# Designing a minibinder for an archaeal exosome protein

The target is an exosome protein from Archaea, possibly a single domain of it.

Target sequence: MKYFHYMTVEVFVHATEEKEKVVEAVRNILGEDAFSASSFEETYAEGYHKNPIGILRWTLRSSSRAGSVLKRVMEEVGEELFTQIEDRVDDEGVLHIRLDKMKAYRGEIALARGREPVVLRFKIASYPRGREGAVRTLRRFIGPDG

Starting binder sequence: MEEKERLEIDTKDSTILVTRDSNNIIRIYLVKNGEKRLLSEYKSRLPFPMAIRSYKFKFDGDIYRIIDGDLYKVKR

Predicted structure:
């Protein structure tokens, strides 16, 4: 059974940050297999009132790899995510998880408590499309047969 | 519908106003010379900063995102 269509990871790099450290944070979150299998793009955004930022994005189209990433993230974060994960599914059937960027650089996977998250988005395979179908698919993924 | 959340961002000669109502409809307006014009509208139940963070909209001929309450022009 296919649980995900794809996942993405997005994170910002400020002018004062080392891009390589931010990339390492993402590598720690995805793991080597998913990181190597993902496509990468970088764009820039000019702040109207703020310094410019780099926007790094990884896209992983492997359903099985996306599932493995999600399972590891849930295991690492634990109860805080498990109890509220369904509330993080939007009306389009996308699961959103915000992880702490600096902790990820250090190898710790934890929910973001402030600004500067690494944002994971999982496009859940659902029939019918939308939040309710996506939540049912997510429940099956998390359950004993997922 | 009752307004639940609101964000205002000043620009050179206008204001970008973002609201969300009780039905979780987010509206992005351009406020200029005392007039309010709808730029974009979508639904999201996510916490307000998350609901607007990834959304792209056109303003003054360019594509923008709102990140942590600030306006960012996305390079083409």
């Amino acid at each position: 059974m296919k649980y995900f269509h794809y996942m993405t990871v997005e994170v910002f790099v400020h002018a004062t940050e080392e891009k390589e450290k931010v990339v390492e944070a993402v590598r720690n979150i995805l793991g080597e297999d998913a990181f190597s299998a993902s496509s990468f793009e970088e764009t820039y955004a000019e702040g109207y009132h703020k310094n410019p930022i780099g926007i790094l994005r990884w896209t992983l189209r492997s359903s099985s790899r996306a599932g493995s990433v999600l399972k590891r993230v849930m295991e690492e974060v634990g109860e805080e995510l498990f109890t509220q994960i369904e509330d993080r599914v939007d009306d389009e059937g996308v699961l959103h998880i915000r992880l702490d960027k600096m902790k990820a650089y250090r190898g710790e996977i934890a929910l973001a408590r402030g600004r500067e998250p690494v944002v994971l988005r999982f496009k859940i395979a659902s029939y019918p499309r939308g939040r309710e179908g996506a939540v049912r698919t997510l429940r099956r993924f998390i359950g004993p047969d997922g | 519908m009752e307004e639940k959340e609101r964000l205002e961002i000043d620009t050179k000669d206008s204001t970008i106003l973002v609201t969300r109502d009780s039905n979780n409809i987010i509206r992005i307006y351009l406020v200029k010379n005392g007039e309010k014009r709808l730029l974009s509208e979508y639904k999201s139940r996510l916490p307000f900063p998350m609901a607007i963070r990834s959304y792209k909209f056109k303003f003054d001929g360019d594509i923008y995102r709102i990140i942590d309450g600030d306006l960012y022009k996305v390079k083409r």

Every structure and binding outcome described here is a computational prediction, not a measurement.

## The target loop around Y48 and K50

What does T11->L/D68->E do to the starting binder? Its loop residue T11 lies against target Y48, while D68, in another loop, touches target R115 and hydrogen-bonds to it through the backbone. The pair is predicted to improve binding greatly, and this candidate becomes the parent sequence, the design on which further mutations are made. L11 still meets Y48, but E68 trades R115 for a salt bridge and a backbone hydrogen bond with target K50. Binder D70 also gains hydrogen bonds to the backbone of target Y48 and H49. The longer acid may help seat this loop, and leucine may suit the aromatic ring, but neither mutation can be credited alone.

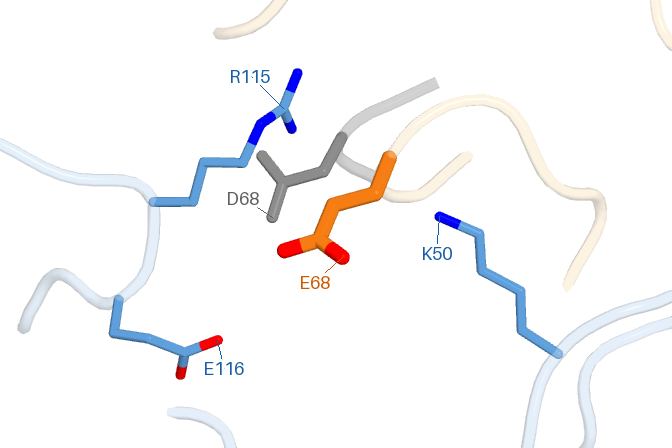
Binder D68->E with target K50, R115 and E116, showing the old side chain in gray, the new one in orange and target residues in blue. Dashes in these pictures mark polar contacts in a single prediction; the text goes by what most predictions agree on, which may be fewer bonds.

How does the binder respond to D70->Q? D70, on the binder's edge strand, nestles against target Y48, H49 and K50 and hydrogen-bonds to their backbone. This candidate is a far poorer predicted binder and is set aside. It cannot be placed reliably on the target, so its contacts are unknown. A short, charged carboxylate probably fits the loop's backbone NH groups in a way that a longer, neutral amide cannot.

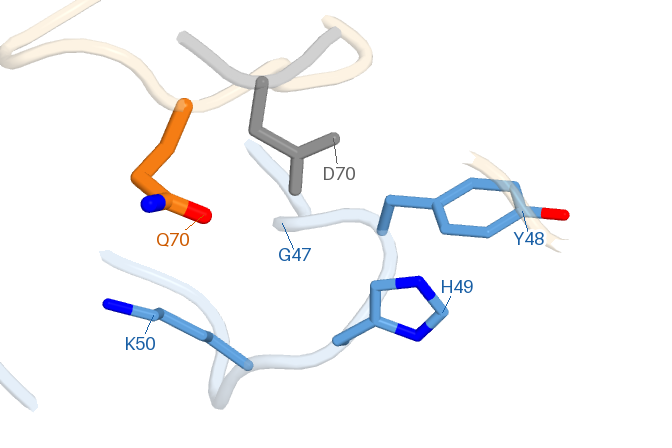
Binder D70->Q with target G47, Y48, H49 and K50.

## Around the target's D91, R98 and F12

Does S44->N matter, given that this binder loop serine only grazes target D91? The mutation is predicted to boost binding and joins the parent sequence. N44 itself only brushes target D90 and D91, but its neighbours engage more closely: binder R45 gains hydrogen bonds to the backbone of target D87 and V89, and binder L46 reaches target R88. The effect looks indirect, with asparagine perhaps favoring a loop shape that presents those side chains well.

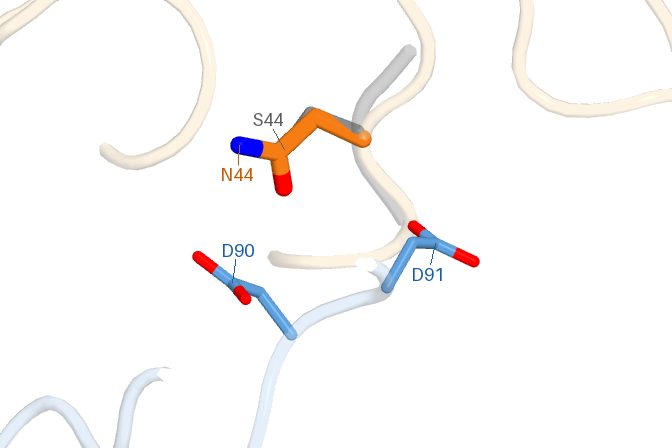
Binder S44->N with target D90 and D91.

What follows from M50->E, at a binder helix position that rests against target R98? Predicted binding is about the same, so the parent sequence keeps methionine. E50 holds the contact with R98 and adds a salt bridge. The cost of stripping water from the new charge may cancel the attraction.

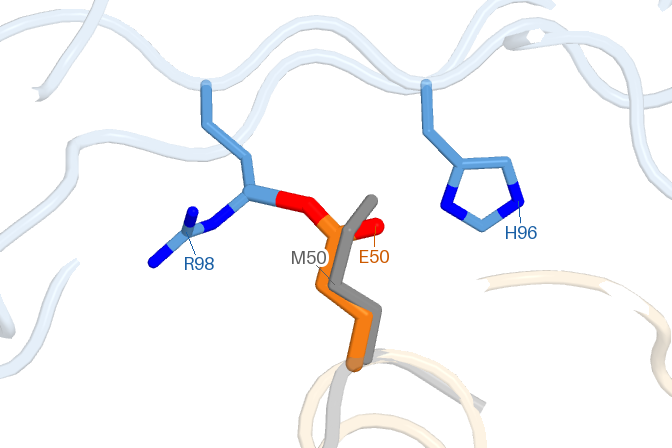
Binder M50->E with target H96 and R98.

Are the binder's basic residues interchangeable, as in K43->R/R53->K? K43, on a strand, touches target D91, and R53, on the helix, lies against target F12 and P117. The exchange is predicted to impair binding and is dropped. R43 still meets D91, whereas K53 keeps F12 but loses P117. Arginine's broad, flat tip may cover this nonpolar patch better, although either mutation could be responsible.

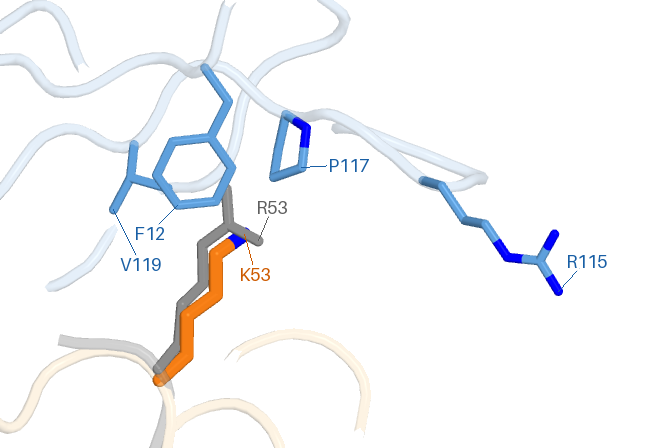
Binder R53->K with target F12, R115, P117 and V119.

## The target's strands and flanking loops

What happens with S54->E/K75->L? Binder S54, in a loop, has no lasting contact with the target. Binder K75, on the edge strand, pairs its backbone with target Y44, lies along Y44 and E46, and forms a salt bridge with the latter. Predicted binding hardly changes, and neither mutation is kept. E54 touches target R121 but approaches the like charge of target E10. L75 loses the salt bridge while preserving the pairing and both side-chain contacts, which may be what matters there.

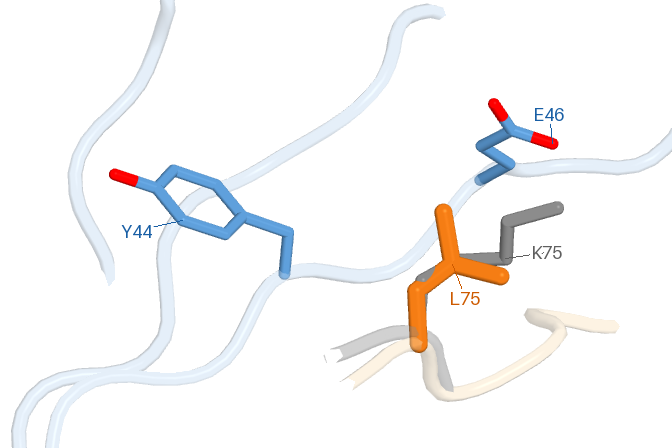
Binder K75->L with target Y44 and E46.

How does R65->Y/I67->V fare? These residues share a binder strand, where R65 forms a salt bridge with target E10 and I67 touches target F12. The mutations are predicted to diminish binding sharply, so the parent sequence stands. Y65 meets target I55 and hydrogen-bonds to target R57, and V67 still reaches F12. However, the E10 bridge is gone, as are the bonds from binder E68 to target K50 and from binder D70 to the backbone of target Y48. The new contacts apparently cannot offset a lost charge pair and a loosened loop, though each mutation's share is unknown.

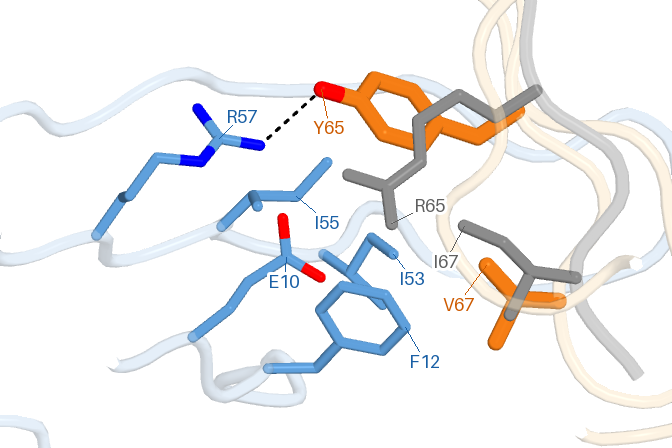
Binder R65->Y/I67->V with target E10, F12, I53, I55 and R57.

What does an aromatic ring do in N44->Y? Binder N44 makes only glancing contact with target D90 and D91. The result is a poorer predicted binder, and asparagine stays. Y44 hydrogen-bonds to target R98, and binder F48 picks up target R88 and R98, but binder R45 loses its hold on target D87, V89 and D90. This supports the idea that position 44 acts by positioning its neighbour.

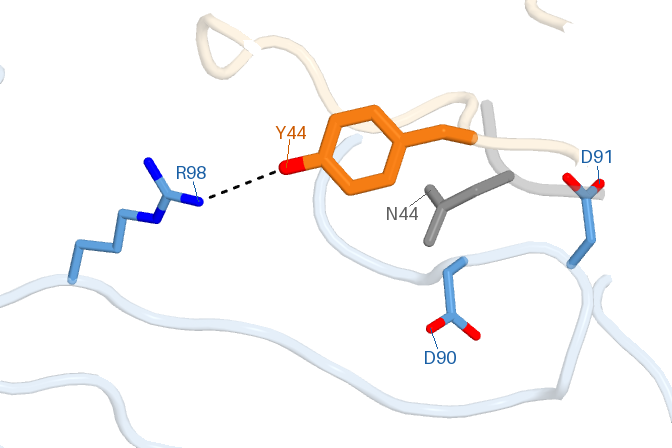
Binder N44->Y with target D90, D91 and R98.

What is the effect of L11->F/L71->F? Both binder leucines meet target Y48, L11 by resting against it and L71 through a backbone hydrogen bond. Together the mutations are predicted to impair binding, and both are discarded. The phenylalanines keep those contacts, yet binder E68 loses its salt bridge to target K50, and binder Y72 its hydrogen bond to the backbone of target N51. Extra bulk at one or both sites may shift the loop's fit.

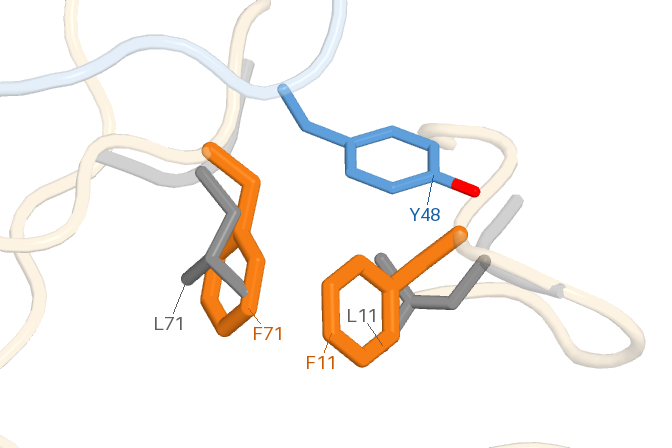
Binder L11->F/L71->F with target Y48.

What does S54->E do alone, at a binder position with no steady partner on the target? This candidate is neither a better nor a poorer predicted binder, so serine remains. Here E54 forms salt bridges with target R57 and R121, while again sitting near target E10. Repulsion and the cost of shedding water plausibly balance the attraction.

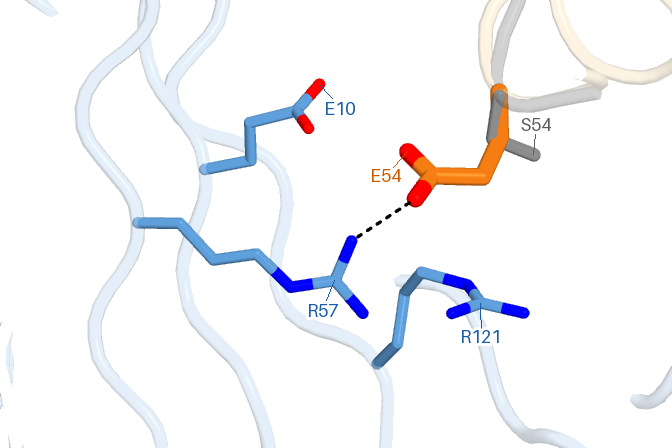
Binder S54->E with target E10, R57 and R121.

How does the charge reversal R45->E play out? Binder R45 hydrogen-bonds to the backbone of target D87 and V89 and touches target D90, D91 and the similarly charged R131. The reversal is predicted to diminish binding and is not adopted. E45 loses those hydrogen bonds and sits against the acidic D91, while binder L46 parts from target R88. New salt bridges, from binder K43 to target D91 and binder R76 to target E41, do not compensate. Despite R131, this site seems to favor a positive side chain that can donate hydrogen bonds to backbone carbonyls.

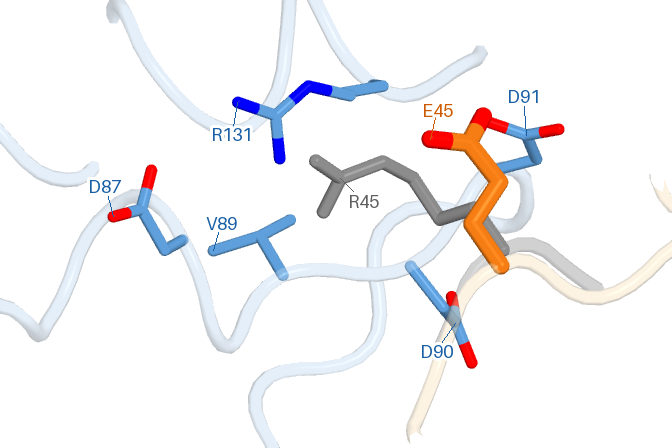
Binder R45->E with target D87, V89, D90, D91 and R131.

## The binder's edge strand and outlying positions

What comes of R65->K/D70->L? Binder R65 pairs with target E10, and binder D70 grips the backbone of target Y48, H49 and K50. A much poorer predicted binder results, leaving the parent sequence unchanged. No dependable bound arrangement emerges. Lysine retains the positive charge, but leucine's side chain cannot hydrogen-bond at all. Given the response to D70->Q, position 70 is the likelier cause, though K65 may contribute.

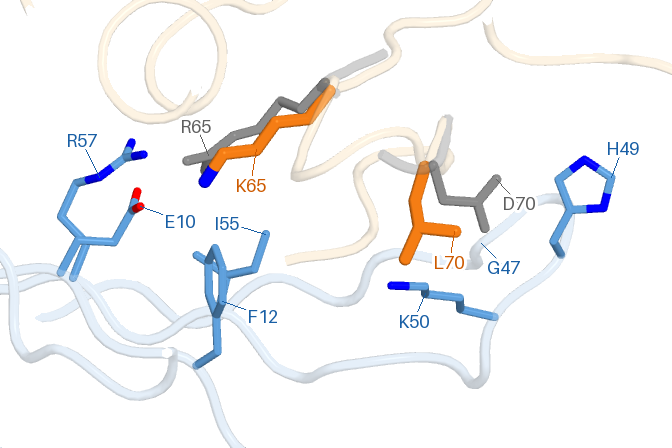
Binder R65->K/D70->L laid onto the parent sequence's pose, with target E10, F12, G47, H49, K50, I55 and R57.

What if each side chain grows by one carbon, as in D70->E/V74->I? Binder D70 holds the backbone of the target's Y48–K50 loop, while binder V74 skims target T43, Y44 and A45. These mutations are predicted to impair binding and are left behind. E70 touches only target K50, without the hydrogen bonds, and binder E68 loses its bonds to that lysine. I74 remains in marginal contact. Although position 70 is not isolated here, its length appears to matter as well as its charge.

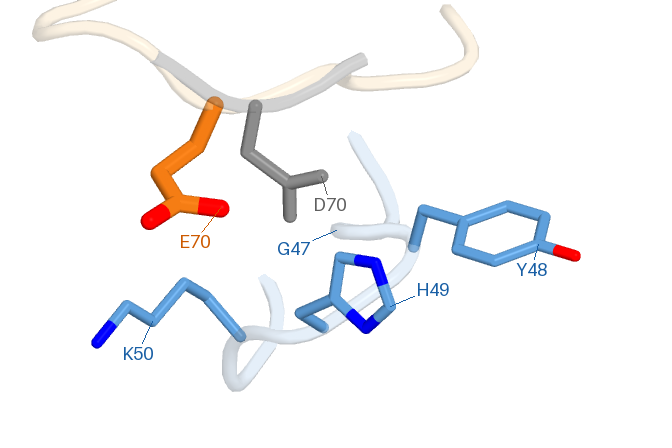
Binder D70->E with target G47, Y48, H49 and K50.

How does K75->L behave by itself? Binder K75 contacts target Y44 and E46, with a backbone hydrogen bond to the first and a salt bridge to the second. Predicted binding stays essentially level, and lysine is retained. L75 preserves everything except the salt bridge, suggesting that this charge pair is dispensable when the other contacts survive.

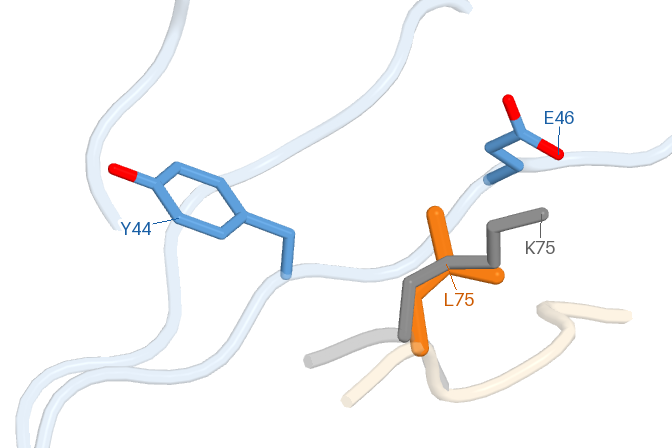
Binder K75->L with target Y44 and E46.

Does E35->K make a difference, on a binder strand where the glutamate has no persistent target contact? It is predicted neither to boost nor to diminish binding appreciably, and it is not carried forward. K35 finds no partner either, so the position is probably too remote for its charge to count.

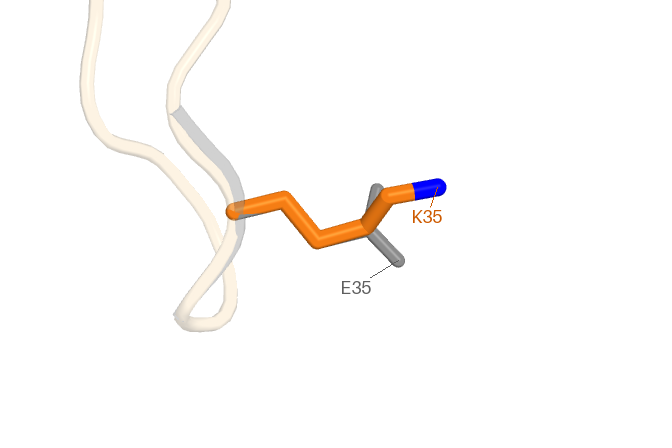
Binder E35->K, with no target residue close enough to be drawn.

What do methionines bring in R53->M/R76->M? Binder R53 leans on target F12 and P117, and the terminal R76 lightly brushes target E42 and T43. The candidate is a poorer predicted binder, so both arginines stay. M53 keeps only F12, and M76 has no stable contact. Elsewhere, hydrogen bonds from binder K12 to target Y48 and from binder R45 to target D87 disappear. Both lysine and methionine at 53 lose P117, hinting that arginine fits best, but each comes with a second mutation.

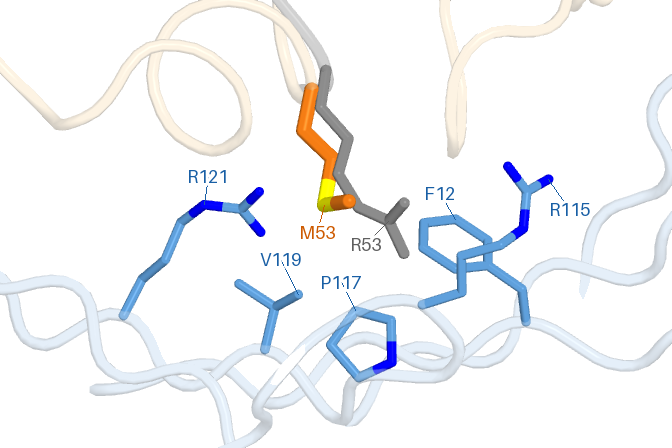
Binder R53->M with target F12, R115, P117, V119 and R121.

Where does K43->H/K75->N lead? Binder K43 touches target D91, and binder K75 runs alongside target Y44 and E46. The pair is predicted to diminish binding greatly and is rejected. H43 adds a hydrogen bond to D91, but N75 retains only its backbone pairing with Y44. Binder E68 also loses its salt bridge to target K50, and binder D70 its hold on target Y48. Since leucine is tolerated at 75, lost side-chain packing is a likelier explanation than lost charge there, though H43 could share the blame.

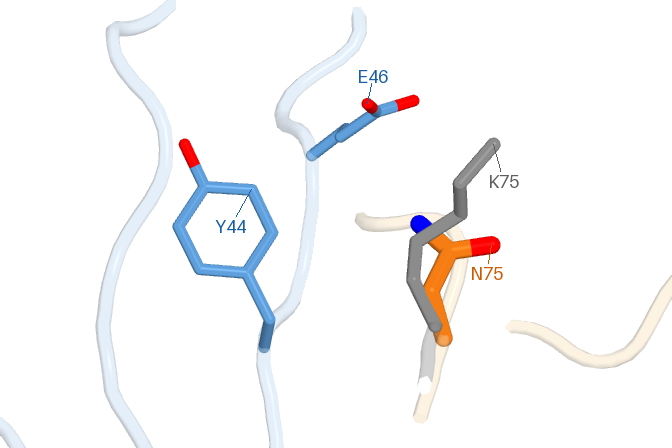
Binder K75->N with target Y44 and E46.

## The whole interface

The best design carries T11->L/S44->N/D68->E. It is a far better predicted binder than the starting sequence, and its interface is modelled with confidence.

Final binder sequence: MEEKERLEIDLKDSTILVTRDSNNIIRIYLVKNGEKRLLSEYKNRLPFPMAIRSYKFKFDGDIYRIIEGDLYKVKR

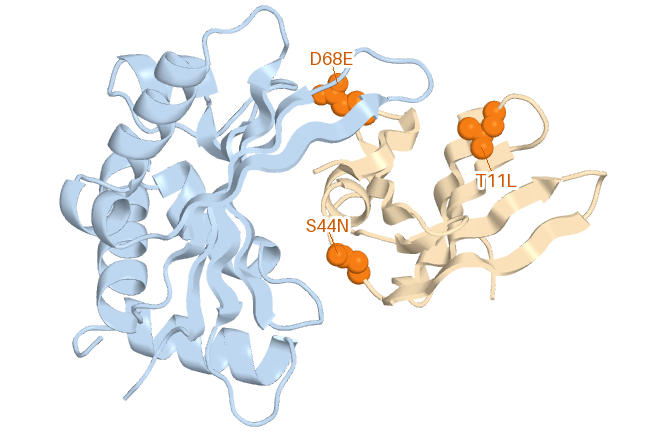
The whole final complex, with the target in pale blue, the binder in pale orange and the side chains from T11->L/S44->N/D68->E as orange spheres.

The predictions favor a binder whose edge strand pairs, through the backbone of L71, K73 and K75, with target Y48, E46 and Y44. Beside this pairing, they favor aspartate at binder position 70 to hold the backbone of the target's Y48–K50 loop. Leucine at binder 11 and glutamate at binder 68, supported as a pair, meet target Y48 and K50.

Near target D87–D91, the preference is for arginine at binder 45, with asparagine at 44 apparently helping to position it. Evidence from paired mutations also favors keeping binder R65 opposite target E10, and binder R53 and I67 against target F12. Binder position 75 accepts lysine or leucine, both able to lie along target Y44 and E46.

The predictions argue against replacing binder D70, putting an acid at 45 or tyrosine at 44, and placing phenylalanines at both 11 and 71. Extra salt bridges from binder 50 or 54 bring no clear predicted gain, so preserving the hydrogen bonds to the target's backbone takes priority over adding charge pairs.